Shaping a minibinder for a guanylyltransferase

A proline in a surface loop was the landmark of this site on 3-phospho-D-glycerate guanylyltransferase from Sphingomonadaceae. Side chains from all three helices of a 66-residue minibinder gathered around its ring. No binding measurements entered this account: every structure and outcome was computed.

Target sequence: MIWTAIVPIKRGMNRKSRLAEHLSQDERQRLSDHLAVRVLDRLVRSPSVGRVLVLSETAHDDPAYGWLADKGRGLNAELADARAVIAAPVIIIHGDLPLIESDDIAALIAAAGTDGVAIAPDRHDDGTNALALASAAPFAFAFGEGSCARHRAAAGSTGAIVRRPGLAHDIDTPDDLAAARAVGFAWPAS

Starting binder: MSPAEELEAMGERLRERLRAGEPPDPELVEELNRLYDENIQDDAELREAFRRFAIEYMELKAELAQ

Here is the predicted structure of the unmutated complex.
């Protein structure tokens, strides 16, 4: 099976706003860009991933990735529209995973199997950092607070939970950044 | 040329522009994407060629940023 990965990326003044008392706007943008580049790099290197698409408001100029226009309707609506024109299988994965490796993507794909759903929660089992849909079966995207439970309910008996450091650690708060640094994450601050 | 060979040739032209400090040619990017997306399901050799291109382009970009 050849997978298509969709990486939602928000750009603008309010990215990582919970870090604003610790990082300048420029530092937050550089952090966000660094995280996104890492996630995209690991997806491109994954043999089972044939296409990597960036879902964003503005186009990028990197020919290694495709672009899906984010029309400002909210992530779940944008993913529903993207899924309607992209044949299964599809991965949705956030662009802020500082520890992601290609083996984590392989594990997510393996957990979805040939016709199931794989869900990678955040460290608190509250949100969803990655979601893999192996089949065209209907699926209601419900990203946001509490999305882990909502995605588990949507997946039903075909759902599998994937717990790996590279999928569970994301960056949203100063504590998240400190935790990632403690296990080896580094990024150019300037 | 095969689609994989065509993609390799387009990839080299894109890397040449990157080395020159120029933005990618939008028409070349569009043609590469059209070639790839139209054949992605049925052409394993093309998928491998695209994967190689994407990796080489990313690595060159990182090298030039140093």

That proline, target P63, followed the acidic D61 and D62. The site also included a helix bearing target D41, V44 and R45, and a patch formed by target I2, G50 and R51. Both chains had an arginine at position 51. Each variant was made from the running best, initially the starting binder, and substitutions always refer to the binder.

1. F53->I/Y57->F/E59->Y altered helix 3, where F53 and Y57 rested on target P63 and E59 formed a salt bridge with target R45. The variant's predicted affinity, set against the running best, came out far behind. No reliable pose emerged. Losing an aromatic ring, a hydroxyl or a charge pair could each have been responsible.

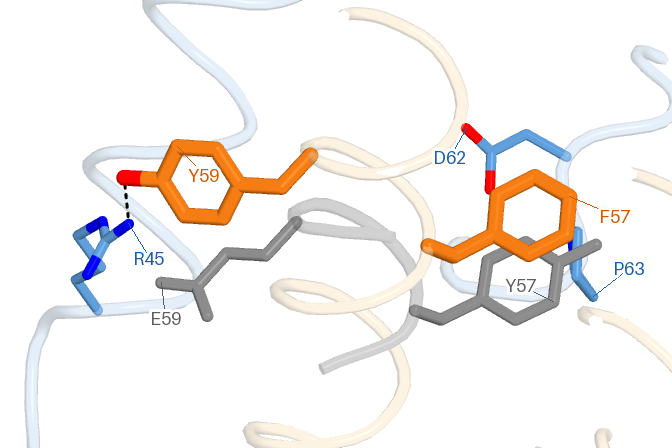
Y57->F and E59->Y near target R45, D62 and P63, with old side chains gray, new ones orange and target residues blue. Each close-up shows one of several predicted models, with close polar atoms joined by dashes; only those that persist from model to model count as bonds in the text.

2. Y57->I changed only the tyrosine lying against target P63. In the model, it appeared to leave the binder much worse at binding, without a trustworthy placement. Aromatic faces stack well on proline rings, and a shorter, branched isoleucine probably could not supply that surface.

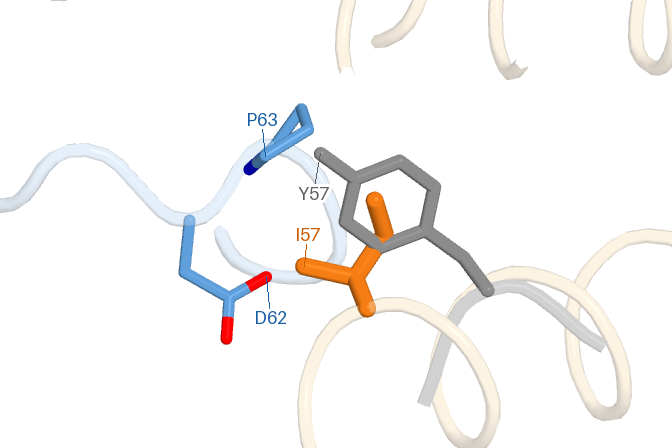
Y57->I beside target D62 and P63.

3. D37->E/R51->N/E59->R involved three charged residues. D37 paired with target R51 and E59 with target R45, while binder R51 hydrogen-bonded to the backbone of target R45 and lay on P47. Predicted binding was greatly diminished, and the complex could not be modelled with confidence. Asparagine may have been too short to replace arginine, and R59 would have brought like charges together.

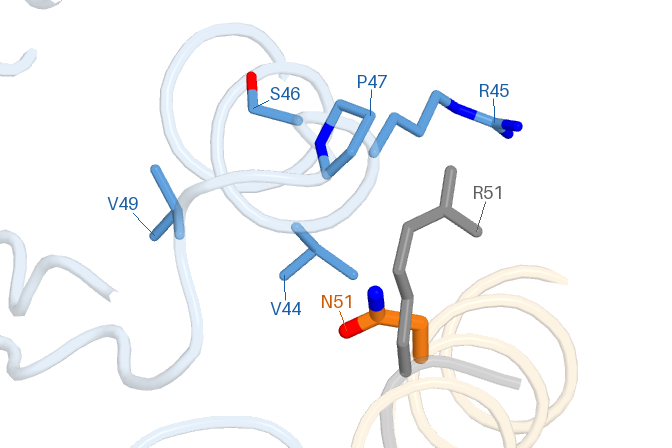
R51->N beside target residues V44 to P47 and V49.

4. Y36->S/R51->H/E59->K replaced the same R51 and E59, along with Y36 of helix 2, which covered target G50 and R51 and hydrogen-bonded to the G50 backbone. The combination seemed to hurt computed binding badly. Again no dependable pose was found. Lost aromatic bulk, reduced reach and a reversed charge were all plausible causes.

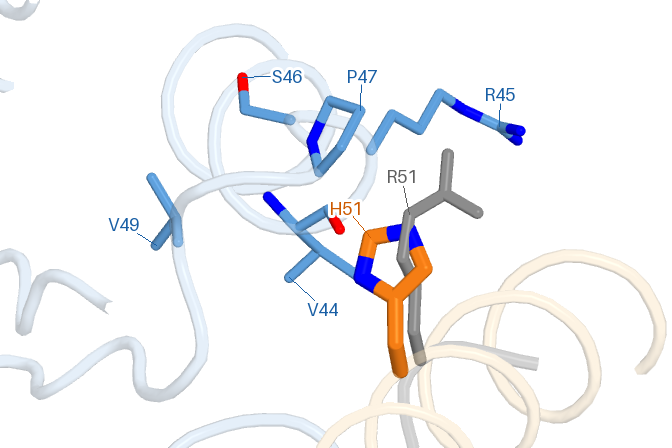
R51->H next to target V44, R45, S46, P47 and V49.

5. R51->Y/F53->Y/K61->A exchanged the arginine at the target's R45 backbone, a ring on target P63 and a lysine paired with target D62. With these substitutions, affinity was expected to fall steeply. The binder's position was uncertain. Like the two preceding variants, this one lacked binder R51, which suggested a role for that arginine without isolating it.

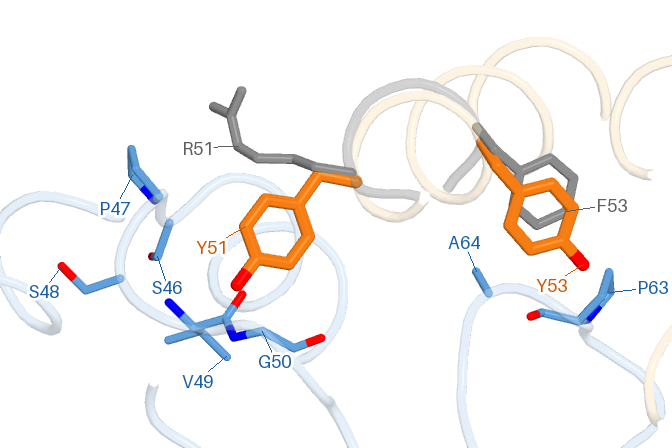
R51->Y and F53->Y, laid onto the earlier design's pose, with target S46 to G50, P63 and A64.

6. In Y57->W/M58->R/L64->A, the outgoing Y57 touched target P63, M58 nestled among target D41, V44, A64 and Y65, and L64 had no stable contact. Modelled affinity came out behind the running best. W57 kept P63 and hydrogen-bonded to target D62. R58 formed a salt bridge with target D41 and a hydrogen bond with Y65, but left V44 and A64. The new polar bonds perhaps failed to repay the nonpolar packing lost at position 58.

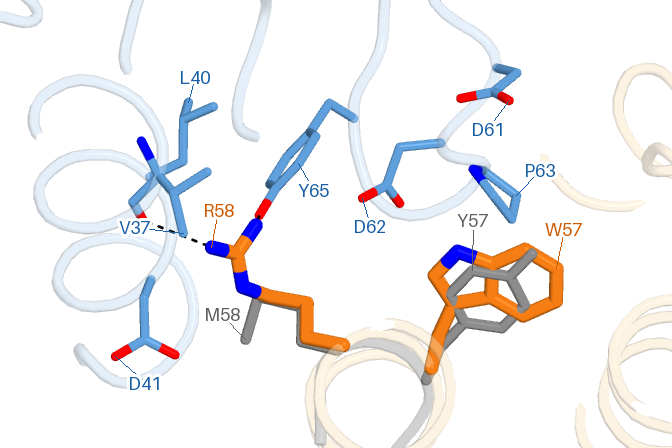
M58->R and Y57->W among target V37, L40, D41, D61, D62, P63 and Y65.

7. P24->Y/N33->W/D37->W put aromatics in place of a loop proline on target D61 and two helix 2 residues that made polar bonds to target R51. The model left the binder about equally good at binding, so the variant was not kept. Y24 touched target D61 and D62, and both tryptophans lay against target R51. W33 also reached target Y65 and hydrogen-bonded to the P63 backbone. Rings pack well against arginine, which may have offset the lost polar bonds.

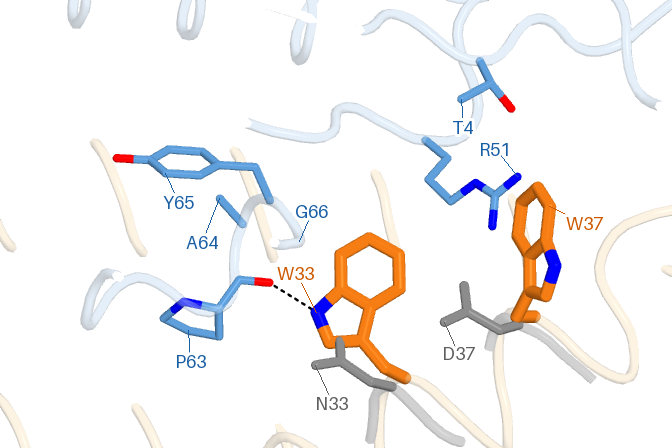
N33->W and D37->W with target T4, R51 and P63 to G66.

8. L14->E/V29->I/R47->W changed two aliphatic residues on target P63 and the arginine leaning on target I2. Computed binding was sharply weakened. The binder shifted: E14 only grazed P63, I29 met target D61, and W47 spread over target I2, G50 and R51, while binder Y36 and I40 lost G50. The tryptophan may have crowded them out, and glutamate probably suited the proline and its acidic neighbours poorly.

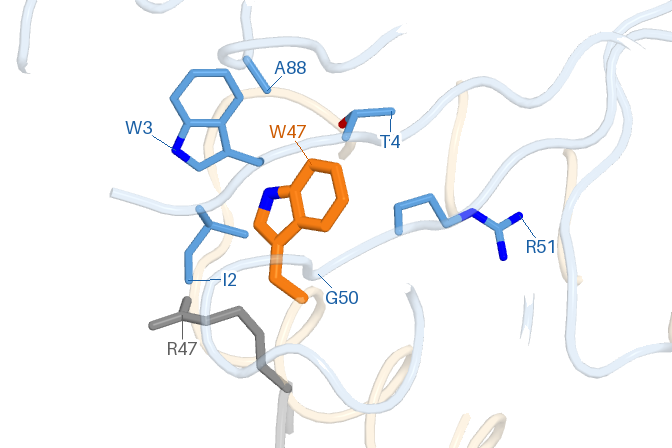
R47->W with target I2, W3, T4, G50, R51 and A88.

9. F50->Y added a hydroxyl to a helix 3 ring that only brushed target G50, R51, P63 and A64. It seemed to matter little for predicted binding and was not retained. Y50 hydrogen-bonded to target R51, but such a bond may repay only the cost of stripping water from its partners.

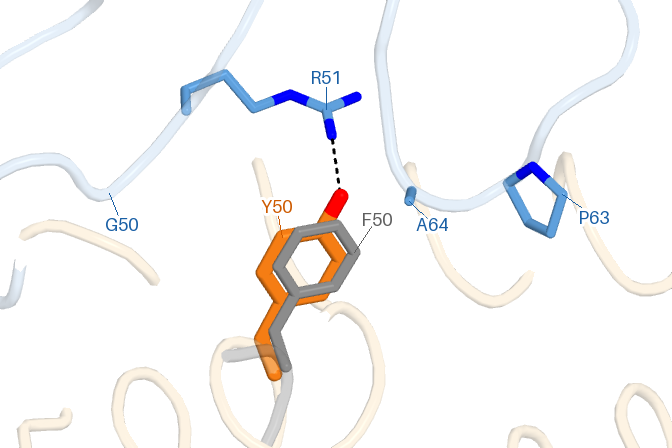
F50->Y among target G50, R51, P63 and A64.

10. D37->E lengthened the acid paired with target R51. Affinity was expected to stay roughly put, and D37 remained in the running best. E37 kept the salt bridge, presumably because the flexible arginine could meet either length. This also made D37->E an unlikely sole cause of the outcome in variant 3.

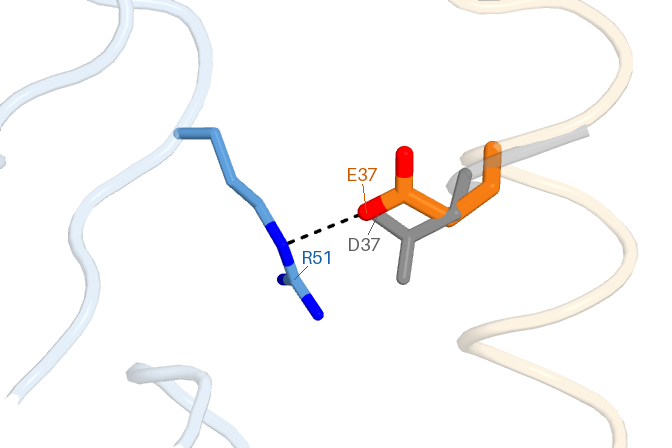
D37->E facing target R51.

11. M58->I replaced the methionine set among target D41, V44, A64 and Y65. Its predicted affinity trailed the running best. I58 held the last three but missed D41, and elsewhere binder V29 lost target P63 and binder I40 lost target G50. Taken with variant 6, this suggested that the position favored a side chain both nonpolar and long.

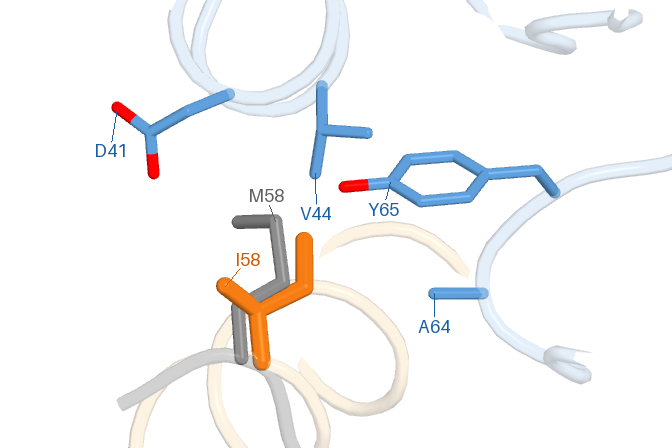
M58->I among target D41, V44, A64 and Y65.

12. I40->M altered a helix 2 residue resting on target G50. In the model, it appeared to make the binder better at binding, and the variant became the running best. M40 still lay on G50, and binder F50 now settled against target A64. Glycine leaves the backbone exposed, and a flexible methionine may have fitted that surface more closely.

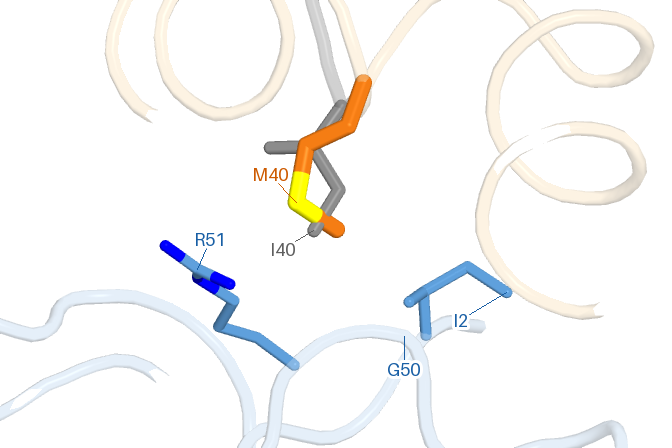
I40->M near target I2, G50 and R51.

13. I55->S, made with M40 in place, changed the helix 3 residue packed against target R45. Predicted binding was diminished. S55 scarcely reached target V44 and R45, binder R51 lost its backbone hydrogen bond, and binder F50 left target A64, although M58 made contact there. Isoleucine had probably supported this region by covering the aliphatic stem of R45.

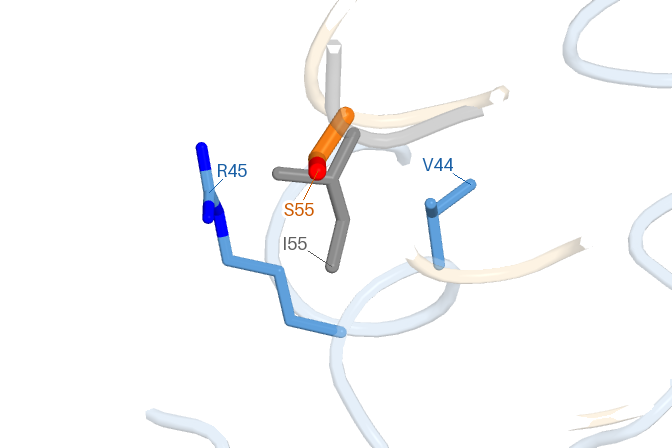
I55->S beside target V44 and R45.

14. L14->N/R47->L/K61->R replaced residues touching target P63, I2 and D62, respectively. The set seemed very harmful to computed binding. Each new residue kept its predecessor's partner, yet the binder moved. Binder V29 lost target P63, P24 slid from target D61 to P63, and N33 lost its hydrogen bond to target R51. As in variant 8, changing L14 and R47 accompanied a shifted pose, so one or both may have helped seat the binder.

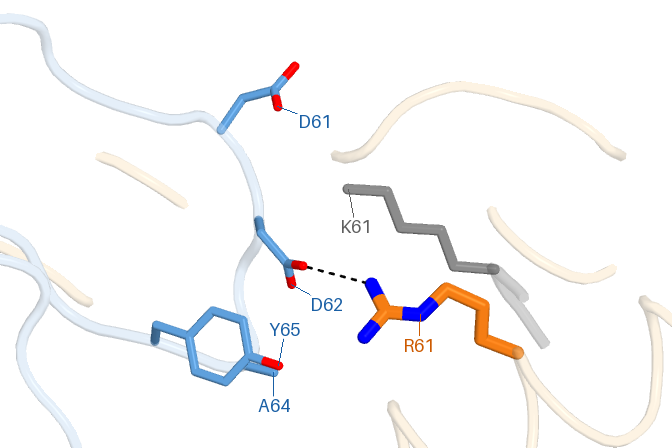
K61->R near target D61, D62, A64 and Y65.

15. Y36->D/R47->V/E59->A removed the tyrosine over target G50 and R51, the arginine on target I2 and the acid paired with target R45. Affinity was expected to drop greatly. V47 still touched I2, but D36 and A59 found no lasting partner, and binder D37 lost its salt bridge. Giving up polar anchors on both helices was a likely cause, though the shares could not be separated.

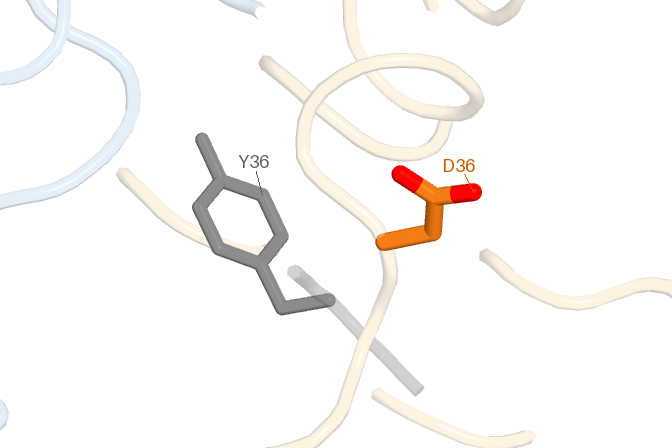
Y36->D, with the old binder laid onto the new pose and no target residue close enough to be drawn.

16. P24->V/N33->H/Q41->Y changed the proline on target D61, the asparagine hydrogen-bonded to target R51 and a helix 2 glutamine with no regular contact. Predicted affinity came out ahead, and all three substitutions were carried forward. V24 kept D61, H33 packed on target R51 and P63 and hydrogen-bonded to the P63 backbone, and Y41 reached target I2. The wider coverage probably helped, but no single substitution could be credited. W33 had made a similar backbone bond in variant 7 without a net gain.

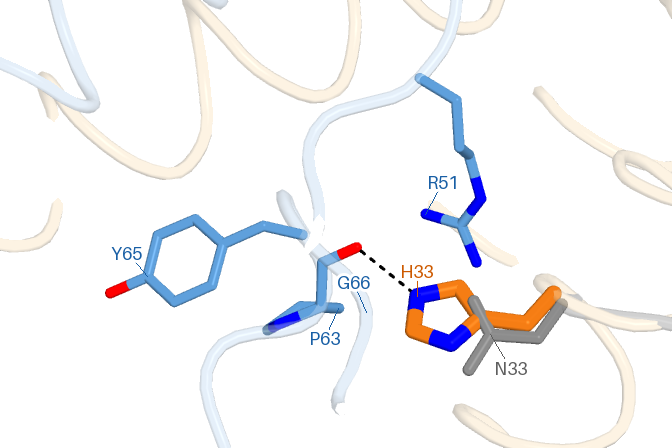
N33->H among target R51, P63, Y65 and G66.

17. D37->G removed the side chain paired with target R51. In the model, it appeared to leave the binder worse at binding, and it was dropped. G37 made no persistent contact, binder H33 and Y36 came off target R51, and Y41 left target I2. Glutamate and, in a combination, tryptophan had been tolerated here, so the position probably needed some side chain to engage the arginine. Glycine may also have loosened the helix.

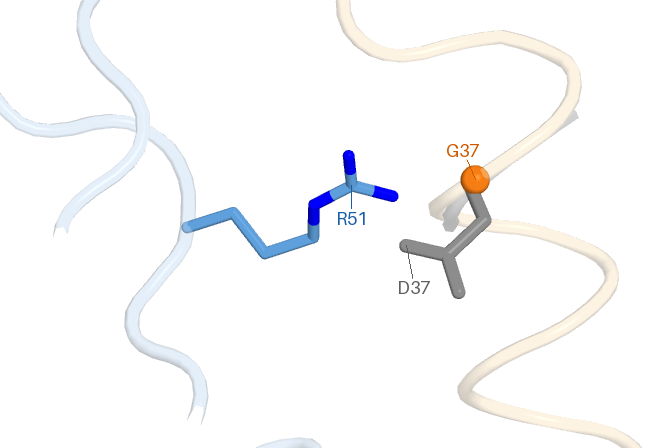
D37->G opposite target R51.

The best design overall was variant 16, carrying P24->V/N33->H/I40->M/Q41->Y. Its interface was modelled with confidence, and it was predicted to bind far better than the start.

Final binder: MSPAEELEAMGERLRERLRAGEPVDPELVEELHRLYDENMYDDAELREAFRRFAIEYMELKAELAQ

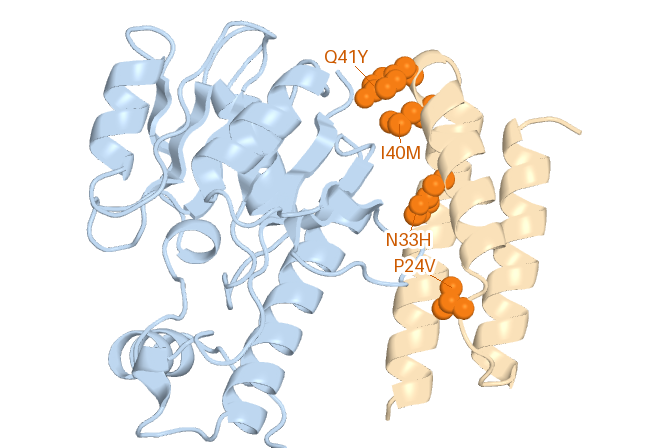
The final complex, with the target pale blue, the binder pale orange and side chains that differ from the start as orange spheres.

Overall, the predictions favored surrounding target P63 with nonpolar and aromatic side chains: binder L14, V29, F53 and especially Y57. Along the target helix they favored a long nonpolar residue at binder position 58 and hydrophobic bulk at 55. Over target G50, R51 and I2, they favored methionine at 40 and either acid at 37, together with Y36 and the rings of H33 and Y41, which arrived as a set with V24. Binder R47, R51, E59 and K61 appeared worth keeping, although they were changed only in combinations. The changes to avoid were isoleucine at 57 or 58, serine at 55 and glycine at 37 and, less certainly, polar residues at 14, positive charge at 59 and trading nonpolar packing for extra polar bonds.